Recognition of an AsnC family transcriptional regulator by a minibinder

The surface covered by the binder consisted of a helix and a neighbouring beta strand of the target, an AsnC family transcriptional regulator from Pseudomonadota. The helix presented leucine, glutamine and tyrosine side chains. The strand offered backbone groups for hydrogen bonding, along with a mixture of charged and nonpolar side chains.

Target sequence: MDKYDKEILSVLLENGKIQLSELSKKTNLSVSSCQRRVKNLEESGVIESYQAVVNPKLVGMGFQALVFITLSQAAGEKITEFEKALEKISCIIEAHRIFGEQDYVLLVATPDLTAYQEAYDTQLSSLPNIKKVETTLLMKEIIPHRIIL

Starting binder, 67 residues: SPEREYRRALARVGRGFRRLIRFLLARGLDITRIAFYPEDPPRIVVSLANGEVWVVDSRGRITKERQ

The two are predicted to dock like this:
Amino acid sequence: MDKYDKEILSVLLENGKIQLSELSKKTNLSVSSCQRRVKNLEESGVIESYQAVVNPKLVGMGFQALVFITLSQAAGEKITEFEKALEKISCIIEAHRIFGEQDYVLLVATPDLTAYQEAYDTQLSSLPNIKKVETTLLMKEIIPHRIIL
Amino acid sequence: SPEREYRRALARVGRGFRRLIRFLLARGLDITRIAFYPEDPPRIVVSLANGEVWVVDSRGRITKERQ
């Protein structure tokens, strides 16, 4: 991946729907070079996908929280069973297994705290092998999830 | 059965949690943490920005811990 590919990626990170003619102008590459380079980045998997970035408040998903989970037994089949159960919970938008006293960190999104409470009561509380579930409410997003080149 | 009794306790905790959240939101209090302890008996602990800690016990009772 050369400097021109990096410049193309930088532009696409801001506008994934950009037309090739405008990409050509911004990068000072020919339209055909832009087209070829973008195709190569897609086929190689450097560009994994194109997705809309949505304002959560404007679509009724204004509540977000970090959820830390400690398992009673963090071994073998118990981990597999737990992780499969996480995949079925739609309000979980990210989940990571972490080192330390807590075993997992989740990012959850729901319309509001009441909706989170319902998901908590019906879905999270039924996860297998839980010792503790600790929800930390998010005050403010400072830097959204992104890659900077 | 012990499992049925536990599920009933979870339901009471859930109802108490709902009441507590409504109470705290109505008073404009900022919730910062919610901790669920699913052990028998289950409970929920809610922490506020002002330092208050509120508990929902397995009977669904809401109490404020130390100030």

At the outset, the binder's first helix lay against target Leu113 and Gln117, and its first strand paired with the target backbone at Val133, Thr135 and Leu137. Residues named here with numbers up to 67 belong to the binder, and those with higher numbers to the target. All structures and effects on binding were computational predictions, and none was measured. Each mutant was made from, and compared with, the template, meaning the best design up to that point.

1. With R18T/F36Y introduced, the template remained the better predicted binder. Binder Arg18 had rested against target Gln117, and Phe36 against Tyr120 and Val133, but the mutant could not be placed reliably on the target. A shorter side chain at 18 or a hydroxyl in the largely nonpolar site at 36 may have been responsible.

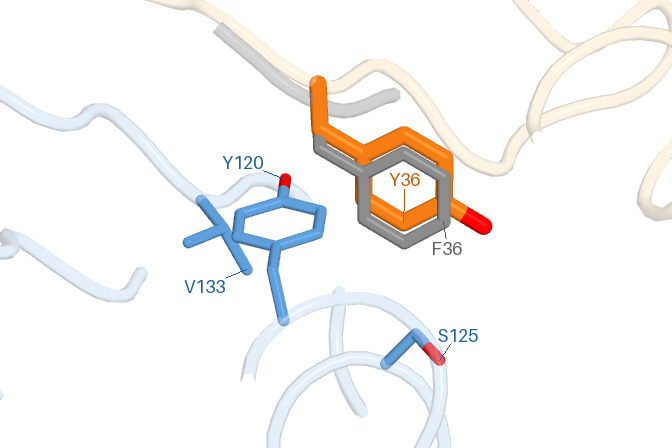
F36Y beside target Tyr120, Ser125 and Val133, with the old side chain in gray, the new one in orange and target residues in blue. These views use one predicted model apiece and draw its polar contacts as dashes; the description keeps to bonds found in a majority of the models.

2. With L25R/Y37S, the binder was expected to bind less tightly. Leu25 had touched target Leu113 and Tyr37 had lain along Lys132, whereas the new contacts were uncertain. The changes put a charge beside a hydrocarbon side chain and removed an aromatic surface, either of which could have been costly.

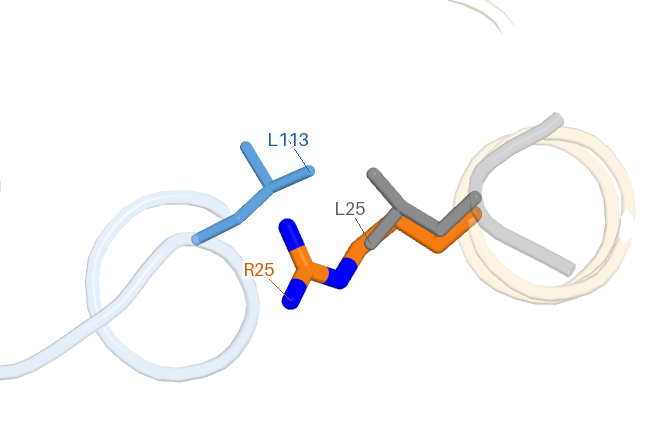
L25R beside target Leu113.

3. The predicted effect of G14E/T32E/F36L on binding, judged against the template, was a reduction. Gly14 had grazed target Gln117 and Asp121, Thr32 had paired with the Leu137 backbone, and Phe36 had met Tyr120 and Val133. No dependable complex emerged, so repulsion between Glu14 and Asp121 and loss of the ring at 36 were only possible explanations.

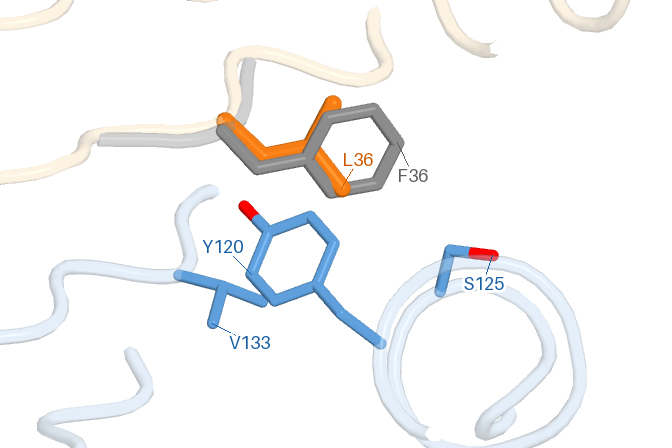
F36L with target Tyr120, Ser125 and Val133.

4. Mutant F17Y/I34P/F36W was computed to be affinity-lowering. Ile34 had hydrogen-bonded to the backbone of target Thr135, while Phe17 and Phe36 contacted the target helix. Proline lacks an amide hydrogen and fits poorly within a strand, so it may have disrupted the pairing. The mutant's placement was unresolved, however, and the two enlarged aromatic side chains could also have contributed.

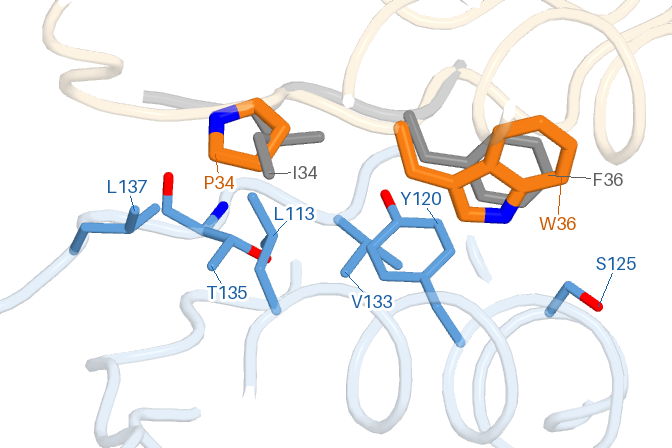
F36W and I34P overlaid on the template's pose, with target residues including Tyr120, Val133, Thr135 and Leu137.

5. Next to the template, the F17L/R18F mutant was predicted to bind worse. Both original residues had pressed against target Gln117, with Phe17 also forming a backbone hydrogen bond to it. No trustworthy arrangement was found for the replacements, which suggested that an aromatic ring at 18 could not stand in for the original pair.

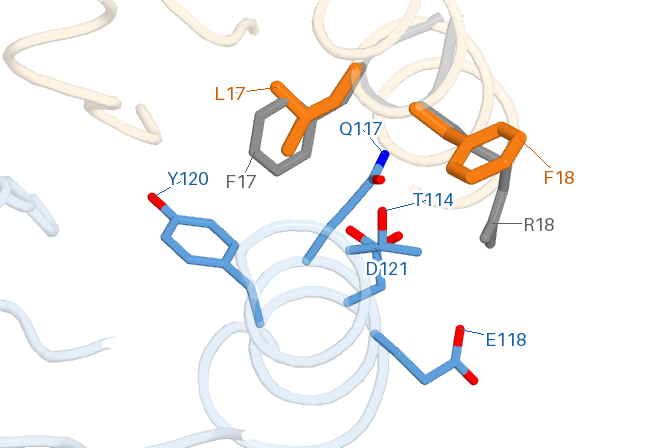
R18F and F17L overlaid on the template's pose, near target Gln117, Glu118, Tyr120 and Asp121.

6. In mutant R18I/I31K, modelled binding was diminished. Arg18 had contacted target Gln117 and Ile31 had contacted Leu137, but where their replacements sat remained unclear. Isoleucine lacks the reach and polar tip of arginine, and lysine may have brought an unwelcome charge to a nonpolar patch.

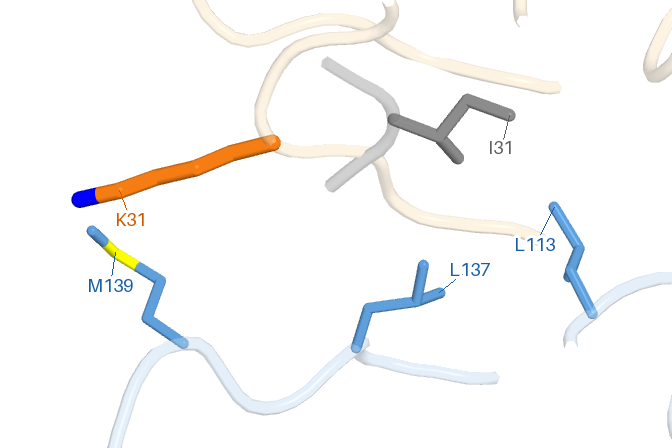
I31K overlaid on the template's pose, with target Leu113, Leu137 and Met139.

7. When I21F/I31L was made, the template was still predicted to be the better binder. Ile21 and Ile31 had leaned on target Leu113 and Leu137, respectively, and the mutant had no well-defined binding mode. Since both replacements were hydrophobic, size or branching seemed to matter here as well as polarity.

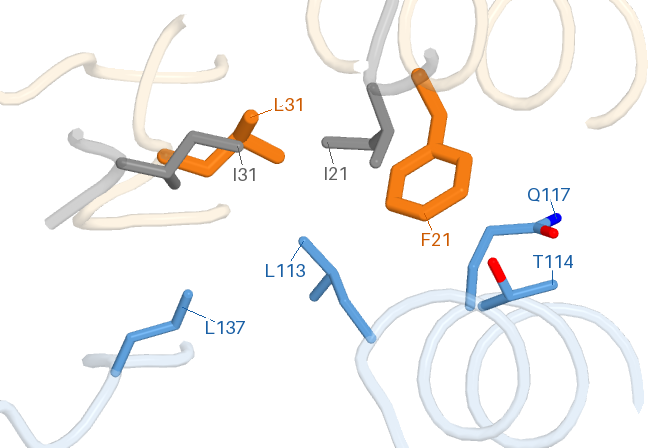
I21F and I31L with target Leu113, Thr114, Gln117 and Leu137.

8. With L25V/I31V/A35I, the binder was expected to bind more tightly, and this mutant became the template. Val25 only brushed target Leu113, on which Leu25 had rested, while Val31 reached Leu113 as well as Leu137. Ile35 lay against Lys132 and Glu134, which alanine had scarcely reached, and unchanged Ile34 gained contact with Tyr116. The smaller residues may have let the binder settle, and isoleucine both favors a strand and can cover the hydrocarbon stems of charged side chains. The three contributions were not separated.

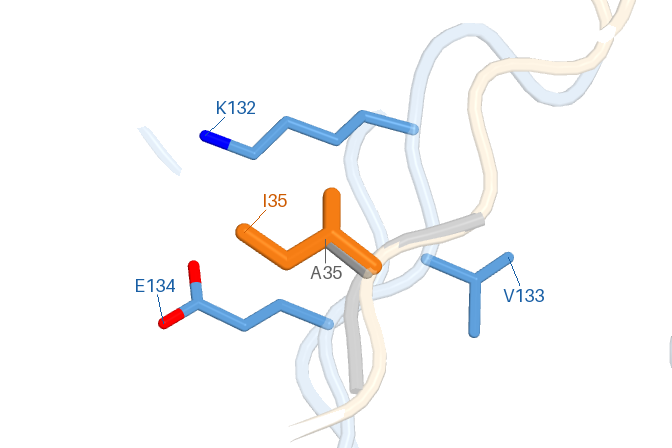
A35I with target Lys132, Val133 and Glu134.

9. The computed effect of R33K/Y37E on binding was an improvement, and both changes were carried forward. Lys33 kept the packing and salt bridge that arginine had made with target Glu134. Glu37 only skimmed Lys131 and Lys132, giving up the closer contact of tyrosine with Lys132. These contacts did not explain the gain, although longer-range attraction between the carboxylate and the target lysines was plausible.

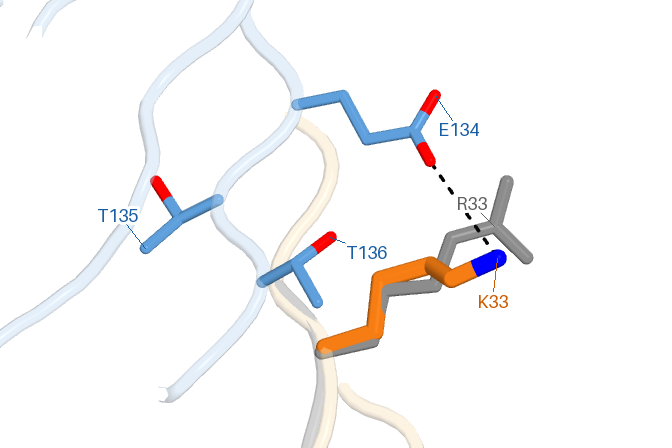
R33K with target Glu134, Thr135 and Thr136.

10. Mutant T32N/K33D/I35D was predicted to be strongly affinity-lowering. In the template, Thr32 paired with target Leu137, and both Lys33 and Ile35 contacted Glu134. The mutant found no convincing position. Two aspartates flanking that glutamate would probably have replaced attraction with repulsion, and asparagine and aspartate are also poor strand formers.

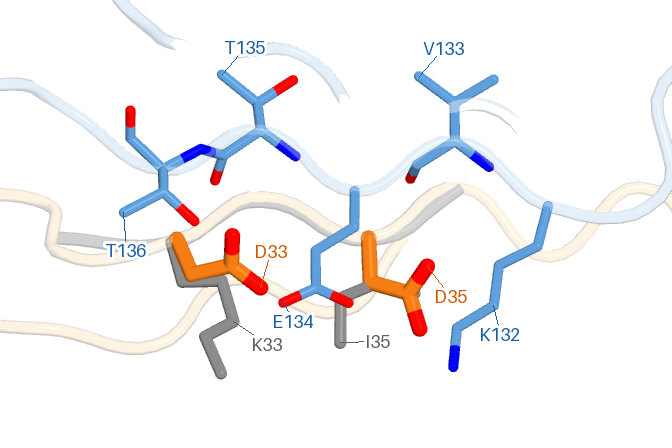
K33D and I35D overlaid on the template's pose, along target Lys132 to Thr136.

11. Next to the template, the V31R/T32L mutant was modelled as binding far worse. Arg31 lay against target Met139 instead of Leu113 and Leu137. Leu32 touched Leu113 but lacked the backbone hydrogen bonding of Thr32 with Leu137. This end of the binder strand appeared to have rearranged, with the new side-chain contacts a poor exchange for the pairing.

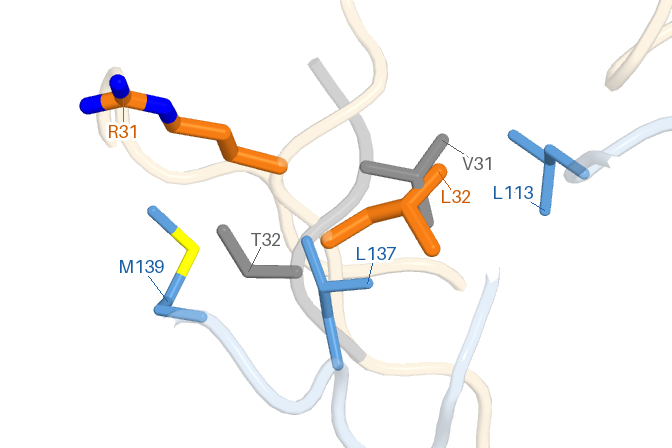
T32L and V31R with target Leu113, Leu137 and Met139.

12. In mutant F17I/R18L, predicted binding was greatly diminished. Phe17 by now contacted target Tyr120 as well as Gln117, and Arg18 still lay on Gln117. The new contacts could not be assigned with confidence. As in mutant 5, an aliphatic residue may have substituted poorly for the ring, but arginine was again lost at the same time.

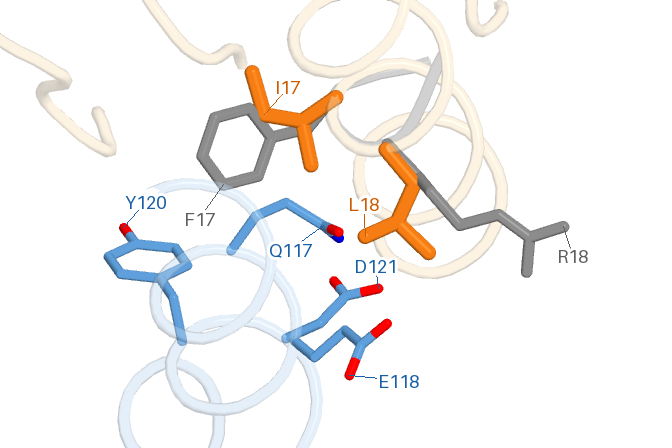
F17I and R18L overlaid on the template's pose, with target Gln117, Glu118, Tyr120 and Asp121.

13. Introducing R18H/V31L left the template the better predicted binder by a wide margin. Arg18 had met target Gln117, and Val31 had fitted against Leu113 and Leu137, but the mutant's orientation was uncertain. Histidine may have been too short, or leucine the wrong shape, as was also possible in mutant 7.

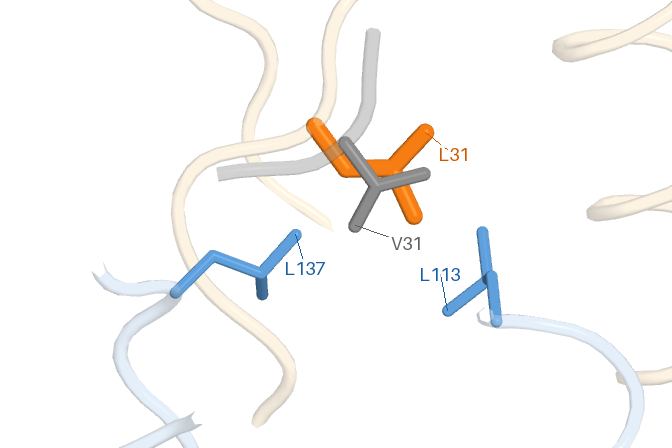
V31L with target Leu113 and Leu137.

14. With T32V/P38A, tighter binding was expected, and the mutant became the new template. Val32, beta-branched like threonine, preserved the pairing with target Leu137. Ala38 kept the contacts of proline with Ile130 and Lys131 and added backbone hydrogen bonding with Lys131. Elsewhere, Phe36 gained contact with Ile130, and Val31 lost contact with Leu137. Replacing proline frees an amide hydrogen, so extended strand pairing was a likely explanation, though Val32 may have shared in the gain.

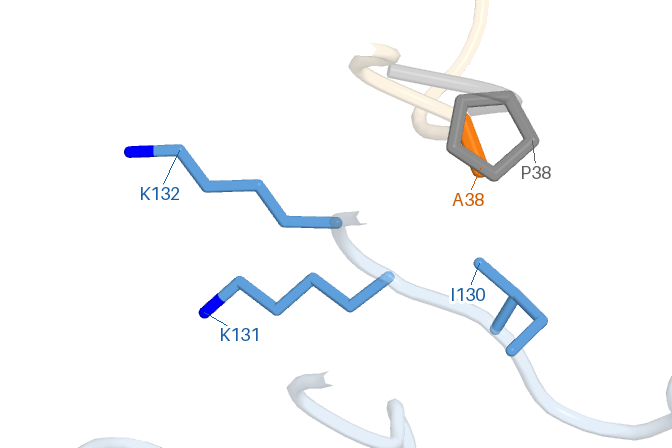
P38A with target Ile130, Lys131 and Lys132.

15. The predicted effect of F17K/A38P on binding was a large reduction. Lys17 stayed on target Gln117 and formed a salt bridge with Asp121, but lost the contact of phenylalanine with Tyr120. With proline restored, the backbone bond to Lys131 disappeared. Ile34 also parted from Tyr116, and Phe36 from Ile130 and Val133. Neither the salt bridge nor a new hydrogen bond between binder Glu39 and target Ser72 appeared to repay the lost packing and pairing.

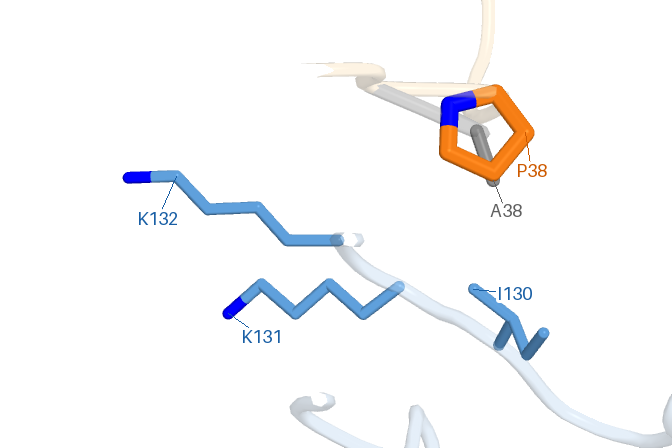
A38P with target Ile130, Lys131 and Lys132.

16. Mutant F23Y/D30E was computed to be roughly affinity-preserving, and the template was retained. Neither position made a persistent contact with the target before or after, which probably explained why these conservative changes were tolerated.

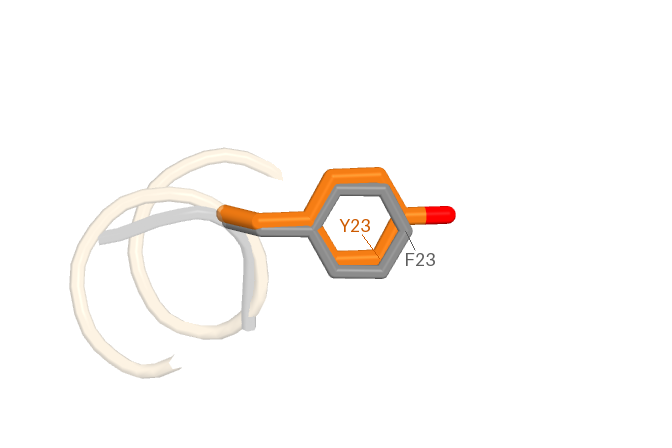
F23Y, with no target residue near enough to be drawn.

17. Next to the template, the G14N/Q67N mutant was predicted to bind about equally well, and it was not adopted. Asn14 approached target Tyr120 and Ser125 in addition to Gln117 and Asp121, but all these contacts were glancing. Position 67 stayed uninvolved, and binder Glu39 lost its contact with Lys131. There seemed to be room for a modest neutral side chain at 14, without evident benefit.

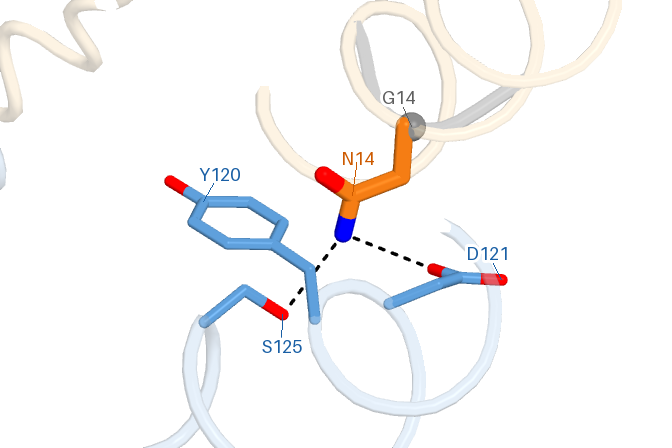
G14N with target Tyr120, Asp121 and Ser125.

18. In mutant I21L/K33R/I35V, modelled binding was diminished. Leu21 still contacted target Leu113 and Gln117, and Val35 still contacted Lys132 and Glu134. Arg33 retained the salt bridge to Glu134 but no longer packed against it. Because arginine had done so in earlier designs, the loss may have reflected a looser fit of the combination, which the contacts only partly revealed.

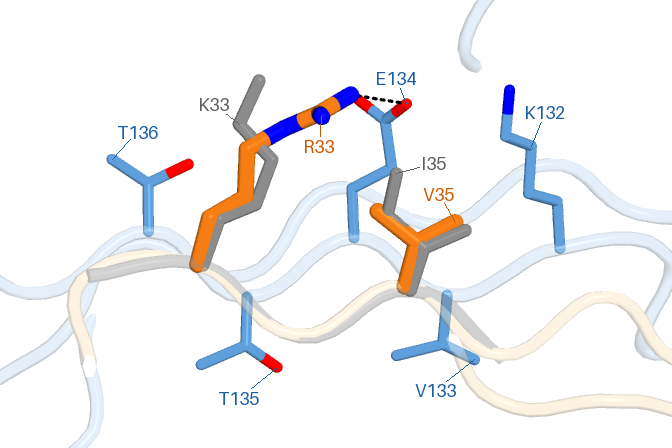
K33R and I35V along target Lys132 to Thr136.

19. After I21K/K33E/F36L, the template remained by far the better predicted binder. Lys21 kept the contacts of isoleucine and added target Thr114, but brought a charge near Leu113. Glu33 lost both the salt bridge and the packing with Glu134, merely grazing Thr135 and Thr136. Leu36 held on to Tyr120 and Val133 but fell short of Ile130. Charge reversal at 33 was a plausible cause, although each change could have contributed.

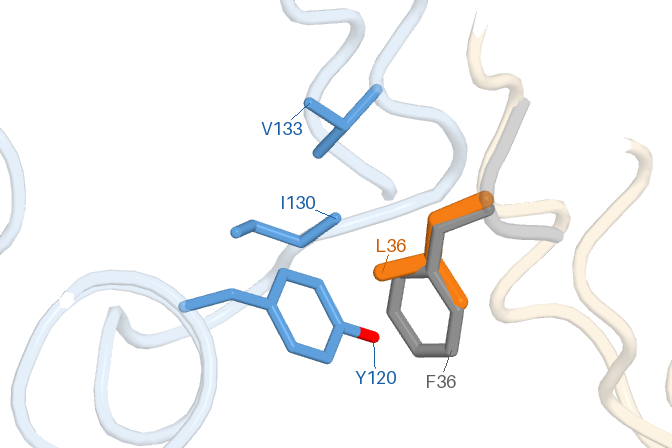
F36L with target Tyr120, Ile130 and Val133.

The best design overall was mutant 14, which differed from the start by L25V/I31V/T32V/R33K/A35I/Y37E/P38A. It was predicted to bind far better than the starting design, and its interface was modelled with confidence.

Final binder: SPEREYRRALARVGRGFRRLIRFLVARGLDVVKIIFEAEDPPRIVVSLANGEVWVVDSRGRITKERQ

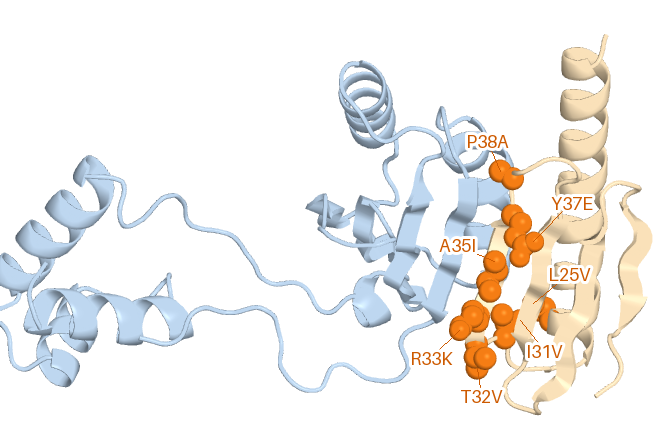
The whole final complex, with the target in pale blue, the binder in pale orange and side chains that differ from the start as orange spheres.

The predictions favored a binder strand paired along the target's strand, with the backbones of binder Val32, Ile34, Phe36 and Ala38 bonded to target Leu137, Thr135, Val133 and Lys131, respectively. The preferred strand had beta-branched residues at 32, 34 and 35, a small residue with a free amide hydrogen at 38, and phenylalanine at 36 against target Tyr120, Ile130 and Val133. Its charges complemented those of the target, with lysine at 33 facing Glu134 and, less certainly, glutamate at 37 near Lys131 and Lys132.

Against the target helix, the predictions favored binder Phe17 on Gln117 and Tyr120, Arg18 on Gln117, and compact branched hydrophobic residues near Leu113, namely Ile21, Val31 and the more peripheral Val25. They disfavored mutants with proline in the paired segment, acids at 33 or 35, positive charges at 17, 21, 25 or 31, or any of the tested replacements for Phe17, Arg18, Ile21 and Phe36. Since every mutant combined changes, these preferences for individual positions remained inferences.